# Designing a minibinder against a Breznakia SRPBCC family protein

The target is an SRPBCC family protein from Breznakia.

Target sequence: MAKVSIKQSVSCDIKDVWDVLLAVDKYPTWRSDVEKVEVVSDQVFIEYAKGGIATTFTVCVKDACTRWEFDIDNKMIQGHWVGLLKDKRSHTELEFTEDITPKKWYMKPFVKSFLMKTQKQFMADLVAYIK

Starting binder: MSAREEARAFLRELIRYIRELLEIIRRHPDDDDDDDDDEDLLEFIRFFIEFYLRHFRRALRRHAQ

This is the structural model for those sequences.
Amino acid sequence: MAKVSIKQSVSCDIKDVWDVLLAVDKYPTWRSDVEKVEVVSDQVFIEYAKGGIATTFTVCVKDACTRWEFDIDNKMIQGHWVGLLKDKRSHTELEFTEDITPKKWYMKPFVKSFLMKTQKQFMADLVAYIK
Amino acid sequence: MSAREEARAFLRELIRYIRELLEIIRRHPDDDDDDDDDEDLLEFIRFFIEFYLRHFRRALRRHAQ
Repeated sequence: MAKVSIKQSVSCDIKDVWDVLLAVDKYPTWRSDVEKVEVVSDQVFIEYAKGGIATTFTVCVKDACTRWEFDIDNKMIQGHWVGLLKDKRSHTELEFTEDITPKKWYMKPFVKSFLMKTQKQFMADLVAYIK
Repeated sequence: MSAREEARAFLRELIRYIRELLEIIRRHPDDDDDDDDDEDLLEFIRFFIEFYLRHFRRALRRHAQ
């Protein structure tokens, strides 16, 4: 299992940041690593990454403008993501935490680097988009 | 971090992971026979290489602008 947490401050209203995060069907328009998203239900969506892997996300916590959590599953990994938002009036503080566990033994040496790179890219894309 | 420093760090990491992959292949003894695990491993290797090269190219593009 690998776990990475990233903190970021953004000069954007917390409701606007929240709305961007929750608009999963728009992810392909601004996220570098997402080719397509399929919304299955209120609680389930599927991201198709560049490179072809489909990942299922199942929402388990959704507290407006505060906390969003989902479970992550695909053929390579299982994981969990937590997004925390805090209103600081002049800016919004974000803390995104993700953990993943590889399903294949030979993936173990690579999982932390994969997680770090994908989390950093997601945050960088978010910051670039909401400016 | 400069583009040169970022490229060096990326290459060091990539070389380390290629060594890990070679060790994984070496530990798989041989001859046998296979099964679908070989195809899964090859697919992972391809995914891994494409993933890391994509992120490296992004890092270089950021510094070129």

All structures and binding effects here are computed rather than measured, so they may be mistaken.

## Round 1

Q: The binder's Y17, in helix 1, rests against target F110 and S113, while its D40, in helix 2, forms a salt bridge with target K104. What do Y17I and D40E do?

A: They are expected to make little difference, so the starting design stays. I17 touches only F110, and E40 keeps the salt bridge. Binder I24 gains contact with F110, while binder Y52 loses its hydrogen bond to S113, changes that may offset each other.

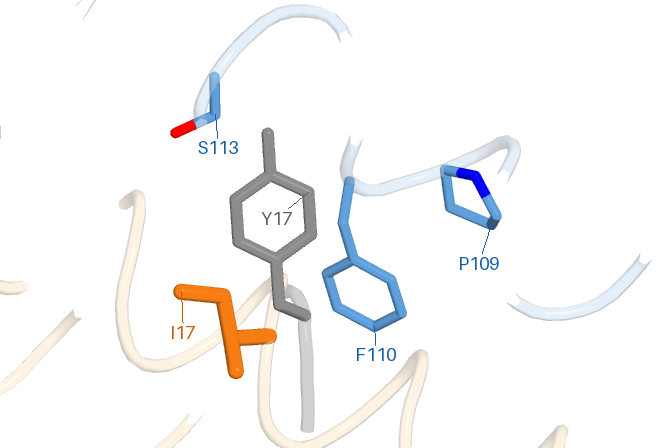
Binder mutation Y17I, with the old side chain in gray, the new one in orange, and target P109, F110 and S113 in blue. Dashes in these pictures mark polar contacts in a single prediction; the text counts only contacts that most of the models share.

## Round 2

Q: What if D40E instead accompanies Y17T, placing a small polar binder residue beside target F110 and S113?

A: Predicted binding is again about level, and neither mutation is kept. T17 still reaches F110, and E40 pairs with target K104, suggesting that position 17 can manage without a ring.

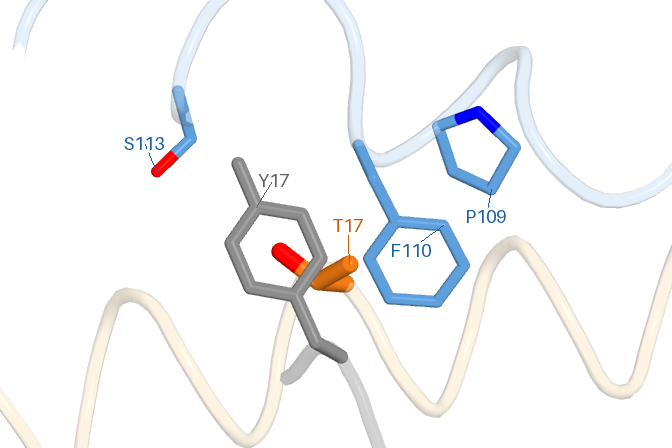
Y17T beside target P109, F110 and S113.

## Round 3

Q: Binder F44, in helix 2, nestles among target M76, Y106, M107 and F110, the last also touched by binder Y17. How do Y17S and F44Y fare?

A: The pair is expected to hurt and is dropped. No reliable bound arrangement emerges, so contacts cannot explain why. A hydroxyl may be costly to bury at position 44, or serine may cover too little of F110.

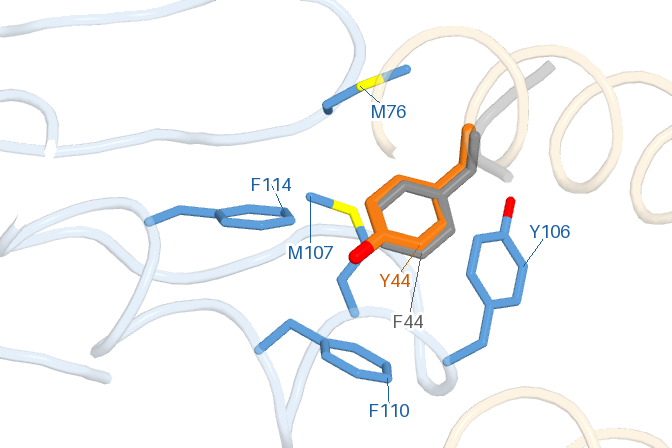
F44Y among target M76, Y106, M107 and F110.

## Round 4

Q: Farther along helix 2, binder F51 lies against target F114, K117 and T118, and binder R58 engages target S32 and D33. What follows from F51H and R58Y?

A: A weaker binder is expected, and its placement is uncertain. Histidine is more polar than phenylalanine, and tyrosine cannot form a salt bridge with D33, so either could be responsible. Neither is kept.

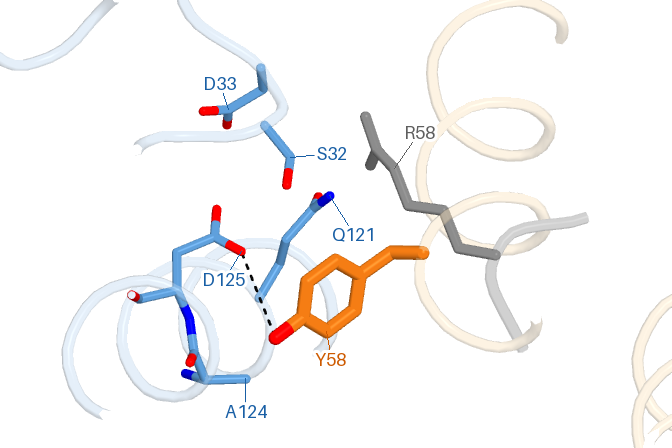
R58Y near target S32, D33 and Q121.

## Round 5

Q: Binder L41 touches target Y106, and binder F47 covers target I53, M76 and F114. What happens with L41E and F47L?

A: They are expected to hurt badly and are discarded. The binder cannot be placed with confidence. Plausibly, adding a charge at one hydrophobic contact while shrinking another removes too much nonpolar packing.

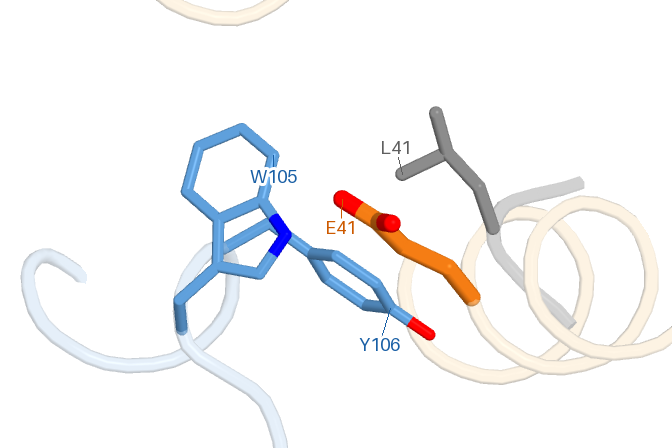
L41E, laid onto the earlier design's pose, beside target W105 and Y106.

## Round 6

Q: Binder Y52 hydrogen-bonds to target S113 and leans on K117. How does Y52V fare together with F47W, which enlarges the ring over target I53, M76 and F114?

A: This variant is expected to be a weaker binder and is set aside. Its docking is unresolved, but tryptophan may crowd its site, and valine lacks tyrosine's reach and hydroxyl.

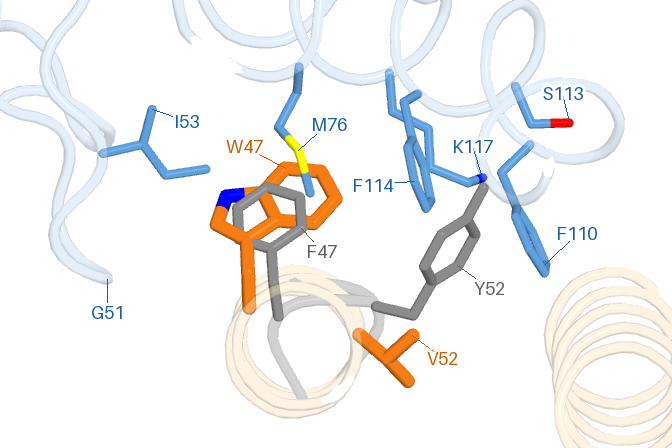
F47W and Y52V with target I53, M76, S113, F114 and K117.

## Round 7

Q: Binder L41 and F44 both contact target Y106. What do L41V and F44Y do?

A: A much weaker binder is expected, with no dependable pose, so the starting design remains. Both variants containing F44Y lose ground, which casts suspicion on the hydroxyl without isolating it. Valine is also shorter than leucine and less suited to a helix.

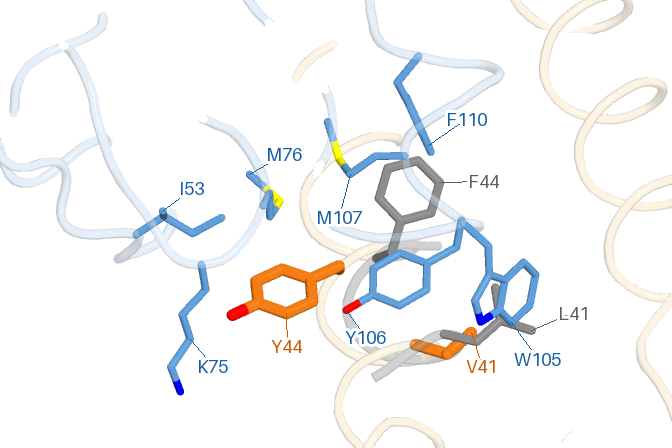
F44Y and L41V with target M76, W105, Y106, M107 and F110.

## Round 8

Q: Binder I24, in helix 1, meets target W105 and Y106, while binder H55, in helix 2, meets target K117 and Q121. What comes of I24E and H55Q?

A: Together they are expected to help, giving a new best design so far. E24 lies against target W105 and P109, and Q55 retains K117. Binder Y17, L21 and I25 gain contacts with target P109, Y106 and W105 respectively, although binder Y52 and R58 lose some. Helix 1 may sit more snugly, but neither mutation can be credited alone.

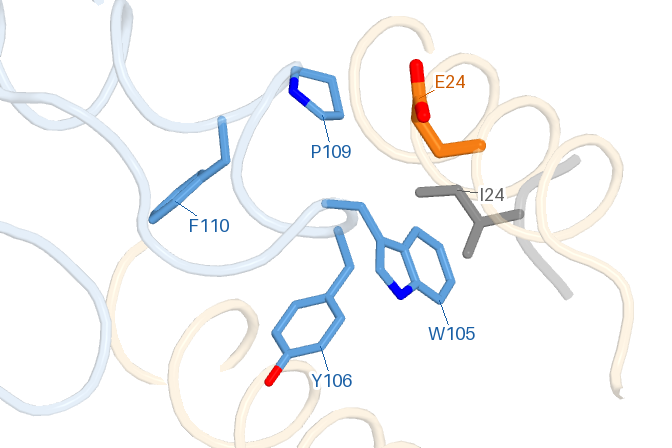
I24E beside target W105, Y106, P109 and F110.

## Round 9

Q: In this design, binder Y17 touches target P109 and S113, and binder F47 touches target I53, F110 and F114. What about Y17F and F47L?

A: They are expected to hurt and are not kept. F17 shifts to F110, and binder E13 loses its hydrogen bond to S113. L47 reaches target G51 and I53 but neither phenylalanine, so leucine may be too small to span the target's strand and helix.

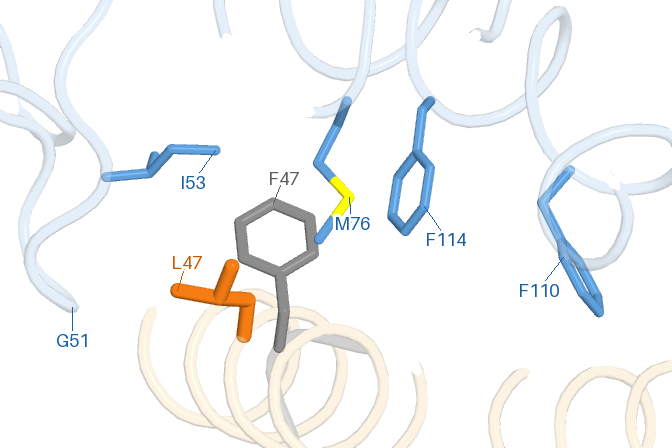
F47L among target G51, I53, F110 and F114.

## Round 10

Q: Binder F44 sits among target M76, Y106, M107 and F110, while binder R54 pairs with target D33 and hydrogen-bonds to the K50 backbone. How do F44K and R54Y fare?

A: The variant is expected to be a far weaker binder and is dropped. With no trustworthy pose, the reason is conjecture: lysine brings charge into a hydrophobic patch, while tyrosine gives up a salt bridge.

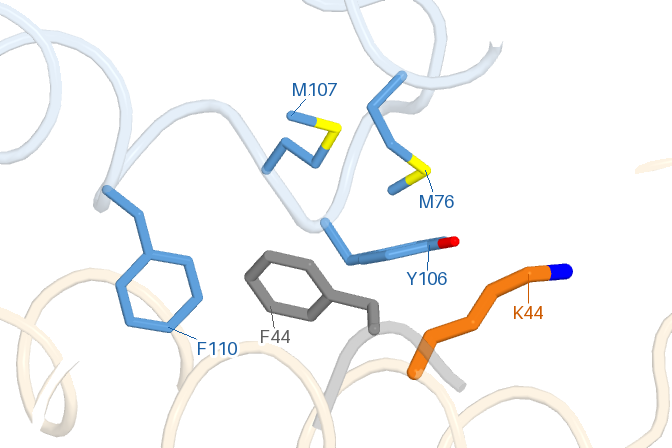
F44K among target M76, Y106, M107 and F110.

## Round 11

Q: Binder D37 forms a salt bridge with target K104, and binder R58 engages target S32, D33 and Q121. What do D37T and R58L do?

A: These mutations are expected to hurt, and both are left behind. T37 touches target W105, and L58 only grazes Q121. Losing salt bridges toward both ends of helix 2 probably outweighs the new packing.

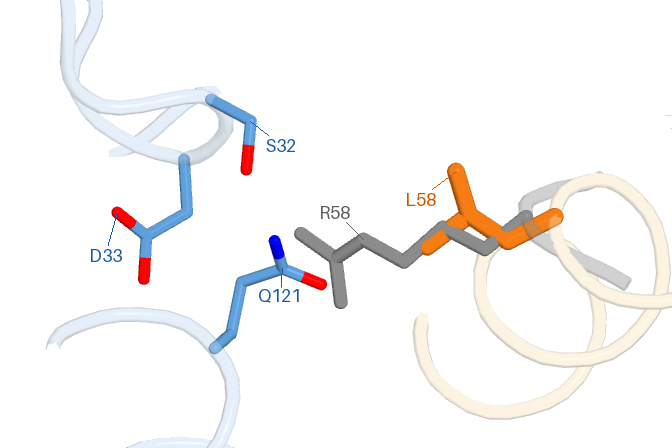
R58L near target S32, D33 and Q121.

## Round 12

Q: Binder E24 rests on target W105 and P109, and binder F51 on target F110, F114, K117 and T118. What results from E24S and F51M?

A: A much weaker binder is expected, so neither is adopted. No clear binding mode appears. Serine may be too short to reach W105, and flexible methionine may replace a broad, flat ring poorly.

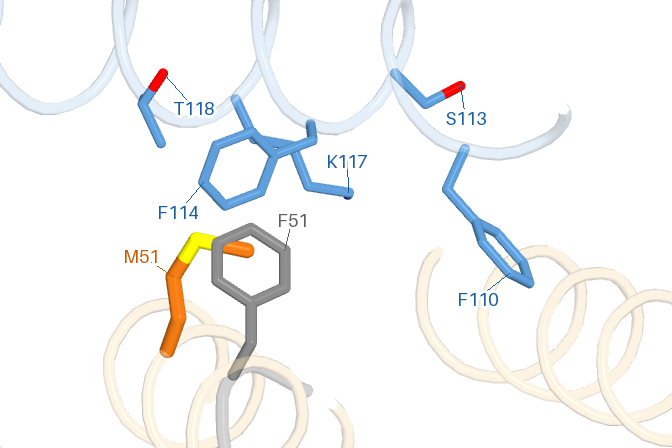
F51M with target F110, F114, K117 and T118.

## Round 13

Q: Binder D40 pairs with target K104 and touches Y106, while binder F47 spans target I53, F110 and F114. How do D40L and F47W fare?

A: The combination is expected to hurt and is discarded. L40 meets target K75 instead, and W47 keeps I53 and F114 but not F110. The missing salt bridge, a poorer ring fit, or both could account for this.

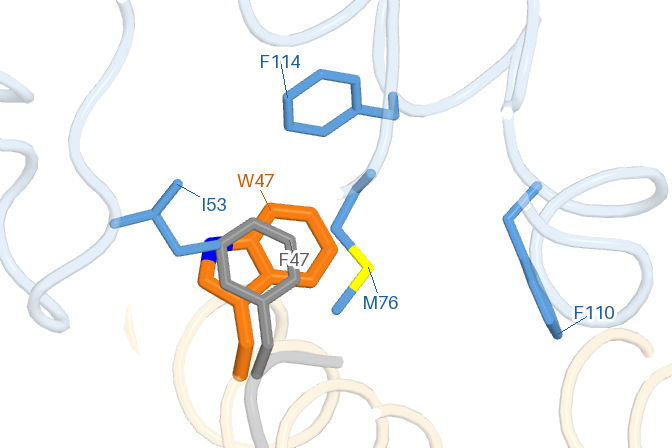
F47W among target I53, M76, F110 and F114.

## Round 14

Q: Binder F48 presses against target F110. What happens when F48I joins D40Y, at the position facing target K104 and Y106?

A: The result is expected to be a weaker binder and is not kept. I48 still meets F110, but Y40 merely brushes target K75, K104 and Y106, and binder Y17 loses target S113. Removing the acid is again a plausible cost.

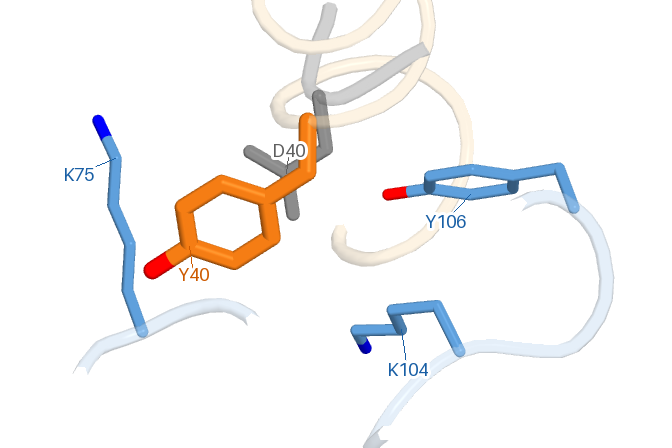
D40Y near target K75, K104 and Y106.

## Round 15

Q: Binder E50 only skims target G51, whereas binder R54 holds target D33 and K50. What do E50S and R54D do?

A: They are expected to hurt and are dropped. Neither new residue keeps a lasting contact, and binder R58 also loses its salt bridge to D33. An aspartate at position 54 probably repels that acidic loop residue.

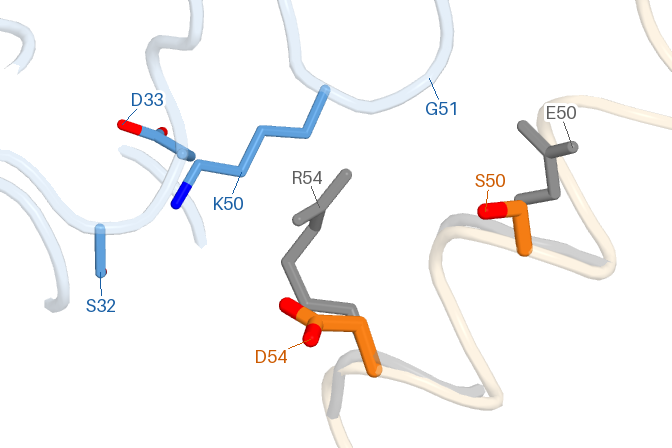
R54D and E50S with target S32, D33, K50 and G51.

## Round 16

Q: Binder F51 covers target F110, F114, K117 and T118, and binder Y52 touches F110 and hydrogen-bonds to target S113. What follows from F51E and Y52F?

A: A weaker binder is expected, and the pair is set aside. Neither replacement holds steady contact with the target. New hydrogen bonds, from binder D40's backbone to target Y106 and from binder Q55 to K117, apparently cannot repay the lost aromatic packing and polar contacts.

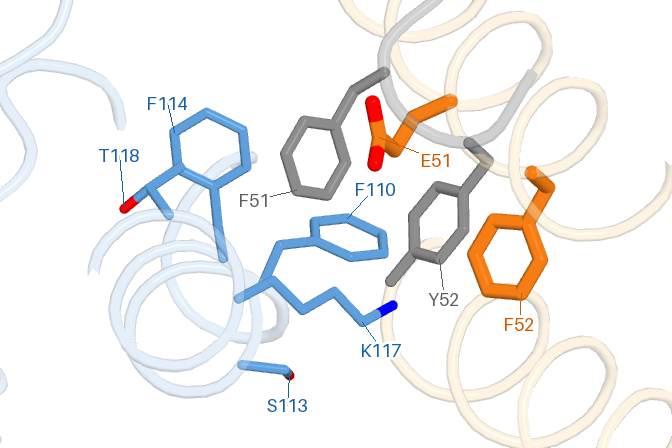
F51E and Y52F with target F110, S113, F114, K117 and T118.

## Round 17

Q: Binder D40 pairs with target K104 and, like binder L41, touches target Y106. How do D40W and L41Y fare?

A: They are expected to hurt severely and are not carried forward. The bound position is uncertain, though two bulky rings might crowd Y106, and tryptophan cannot keep the salt bridge.

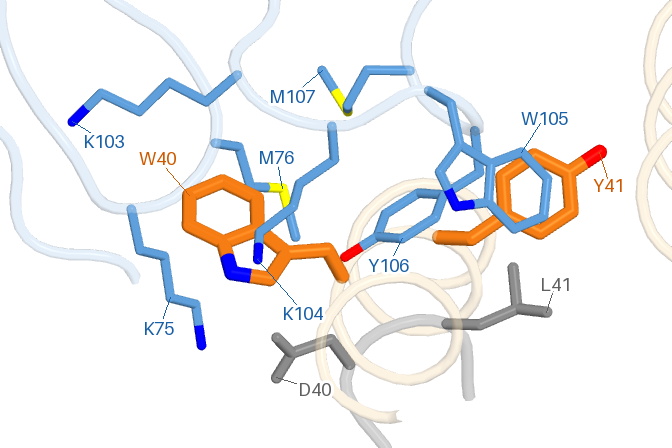
D40W and L41Y, laid onto the earlier design's pose, near target K104, W105 and Y106.

## Round 18

Q: In helix 1, binder E13 hydrogen-bonds to target S113 and pairs with K117, while binder Y17 touches target P109 and S113. What comes of E13D and Y17I?

A: This variant is expected to be a stronger binder and becomes the best design so far. D13 keeps both polar interactions, I17 lies against target P109 and F110, and binder D37 gains a hydrogen bond to target W105. Shorter side chains may fit more closely here. Y17I brings no clear gain with D40E in round 1, so E13D or the changed background may matter.

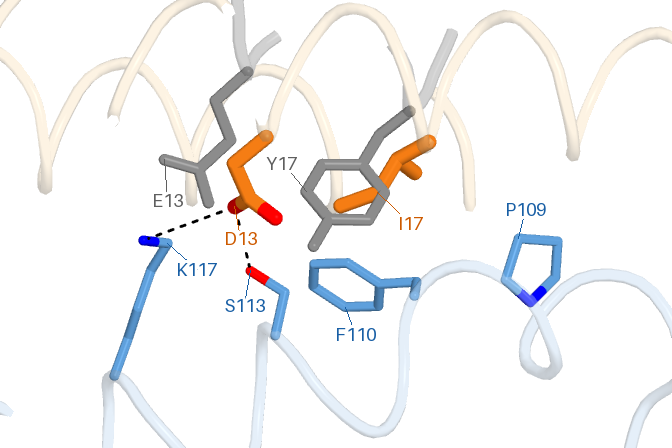
Y17I and E13D with target P109, F110, S113 and K117.

## Round 19

Q: Binder F10, in helix 1, has no lasting target contact, and binder D40 engages target K104 and Y106. What do F10L and D40E do?

A: The pair is expected to help, and both are kept. L10 lightly brushes target K117. E40 preserves the aspartate's contacts and adds a hydrogen bond to Y106, although binder D37 loses its bond to target W105. Glutamate's extra reach may be useful, but the D40E variants in rounds 1 and 2 come out level, so F10L or the background could contribute.

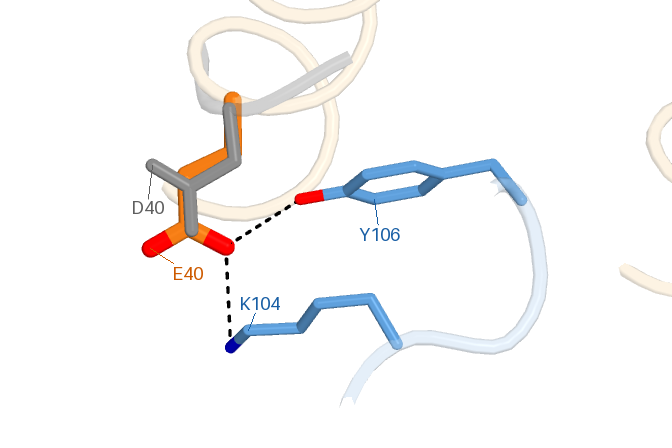
D40E beside target K104 and Y106.

## What the predictions favor

The best design overall carries F10L, E13D, Y17I, I24E, D40E and H55Q. It is expected to be a much stronger binder than the starting design, and its interface is predicted with confidence.

Final binder: MSAREEARALLRDLIRIIRELLEEIRRHPDDDDDDDDDEELLEFIRFFIEFYLRQFRRALRRHAQ

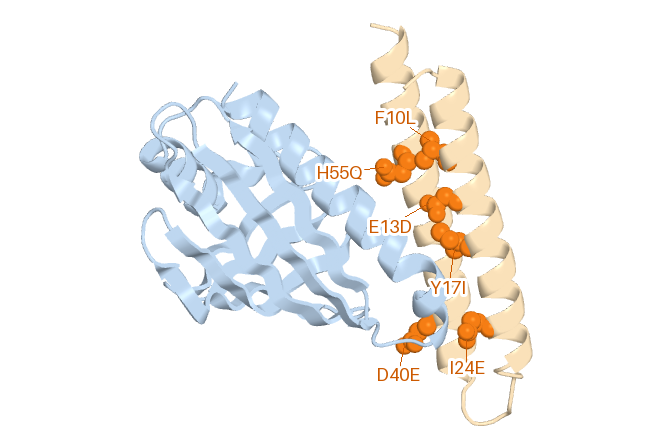
The final complex, with the target in pale blue, the binder in pale orange, and side chains that differ from the start as orange spheres.

The predictions favor an aromatic core on binder helix 2. F44, F47, F48, F51 and Y52 surround target F110 and extend to its neighbors I53, M76, Y106, M107 and F114. Alongside them, aliphatic binder residues I17, L21, I25 and L41, with the long side chains of E20 and E24, cover target W105, Y106 and P109.

Around this core, they favor complementary charges: an acid at binder position 13 for target K117, another at 40 for target K104, and arginine at 58, and probably 54, near target D33.

Because mutations come in pairs, cautions about single positions are inferences. The predictions argue against adding polarity or charge at binder positions 41, 44 and 51, resizing the core rings, replacing the acid at 40 with a hydrophobic or aromatic residue, and removing the positive charges that face target D33.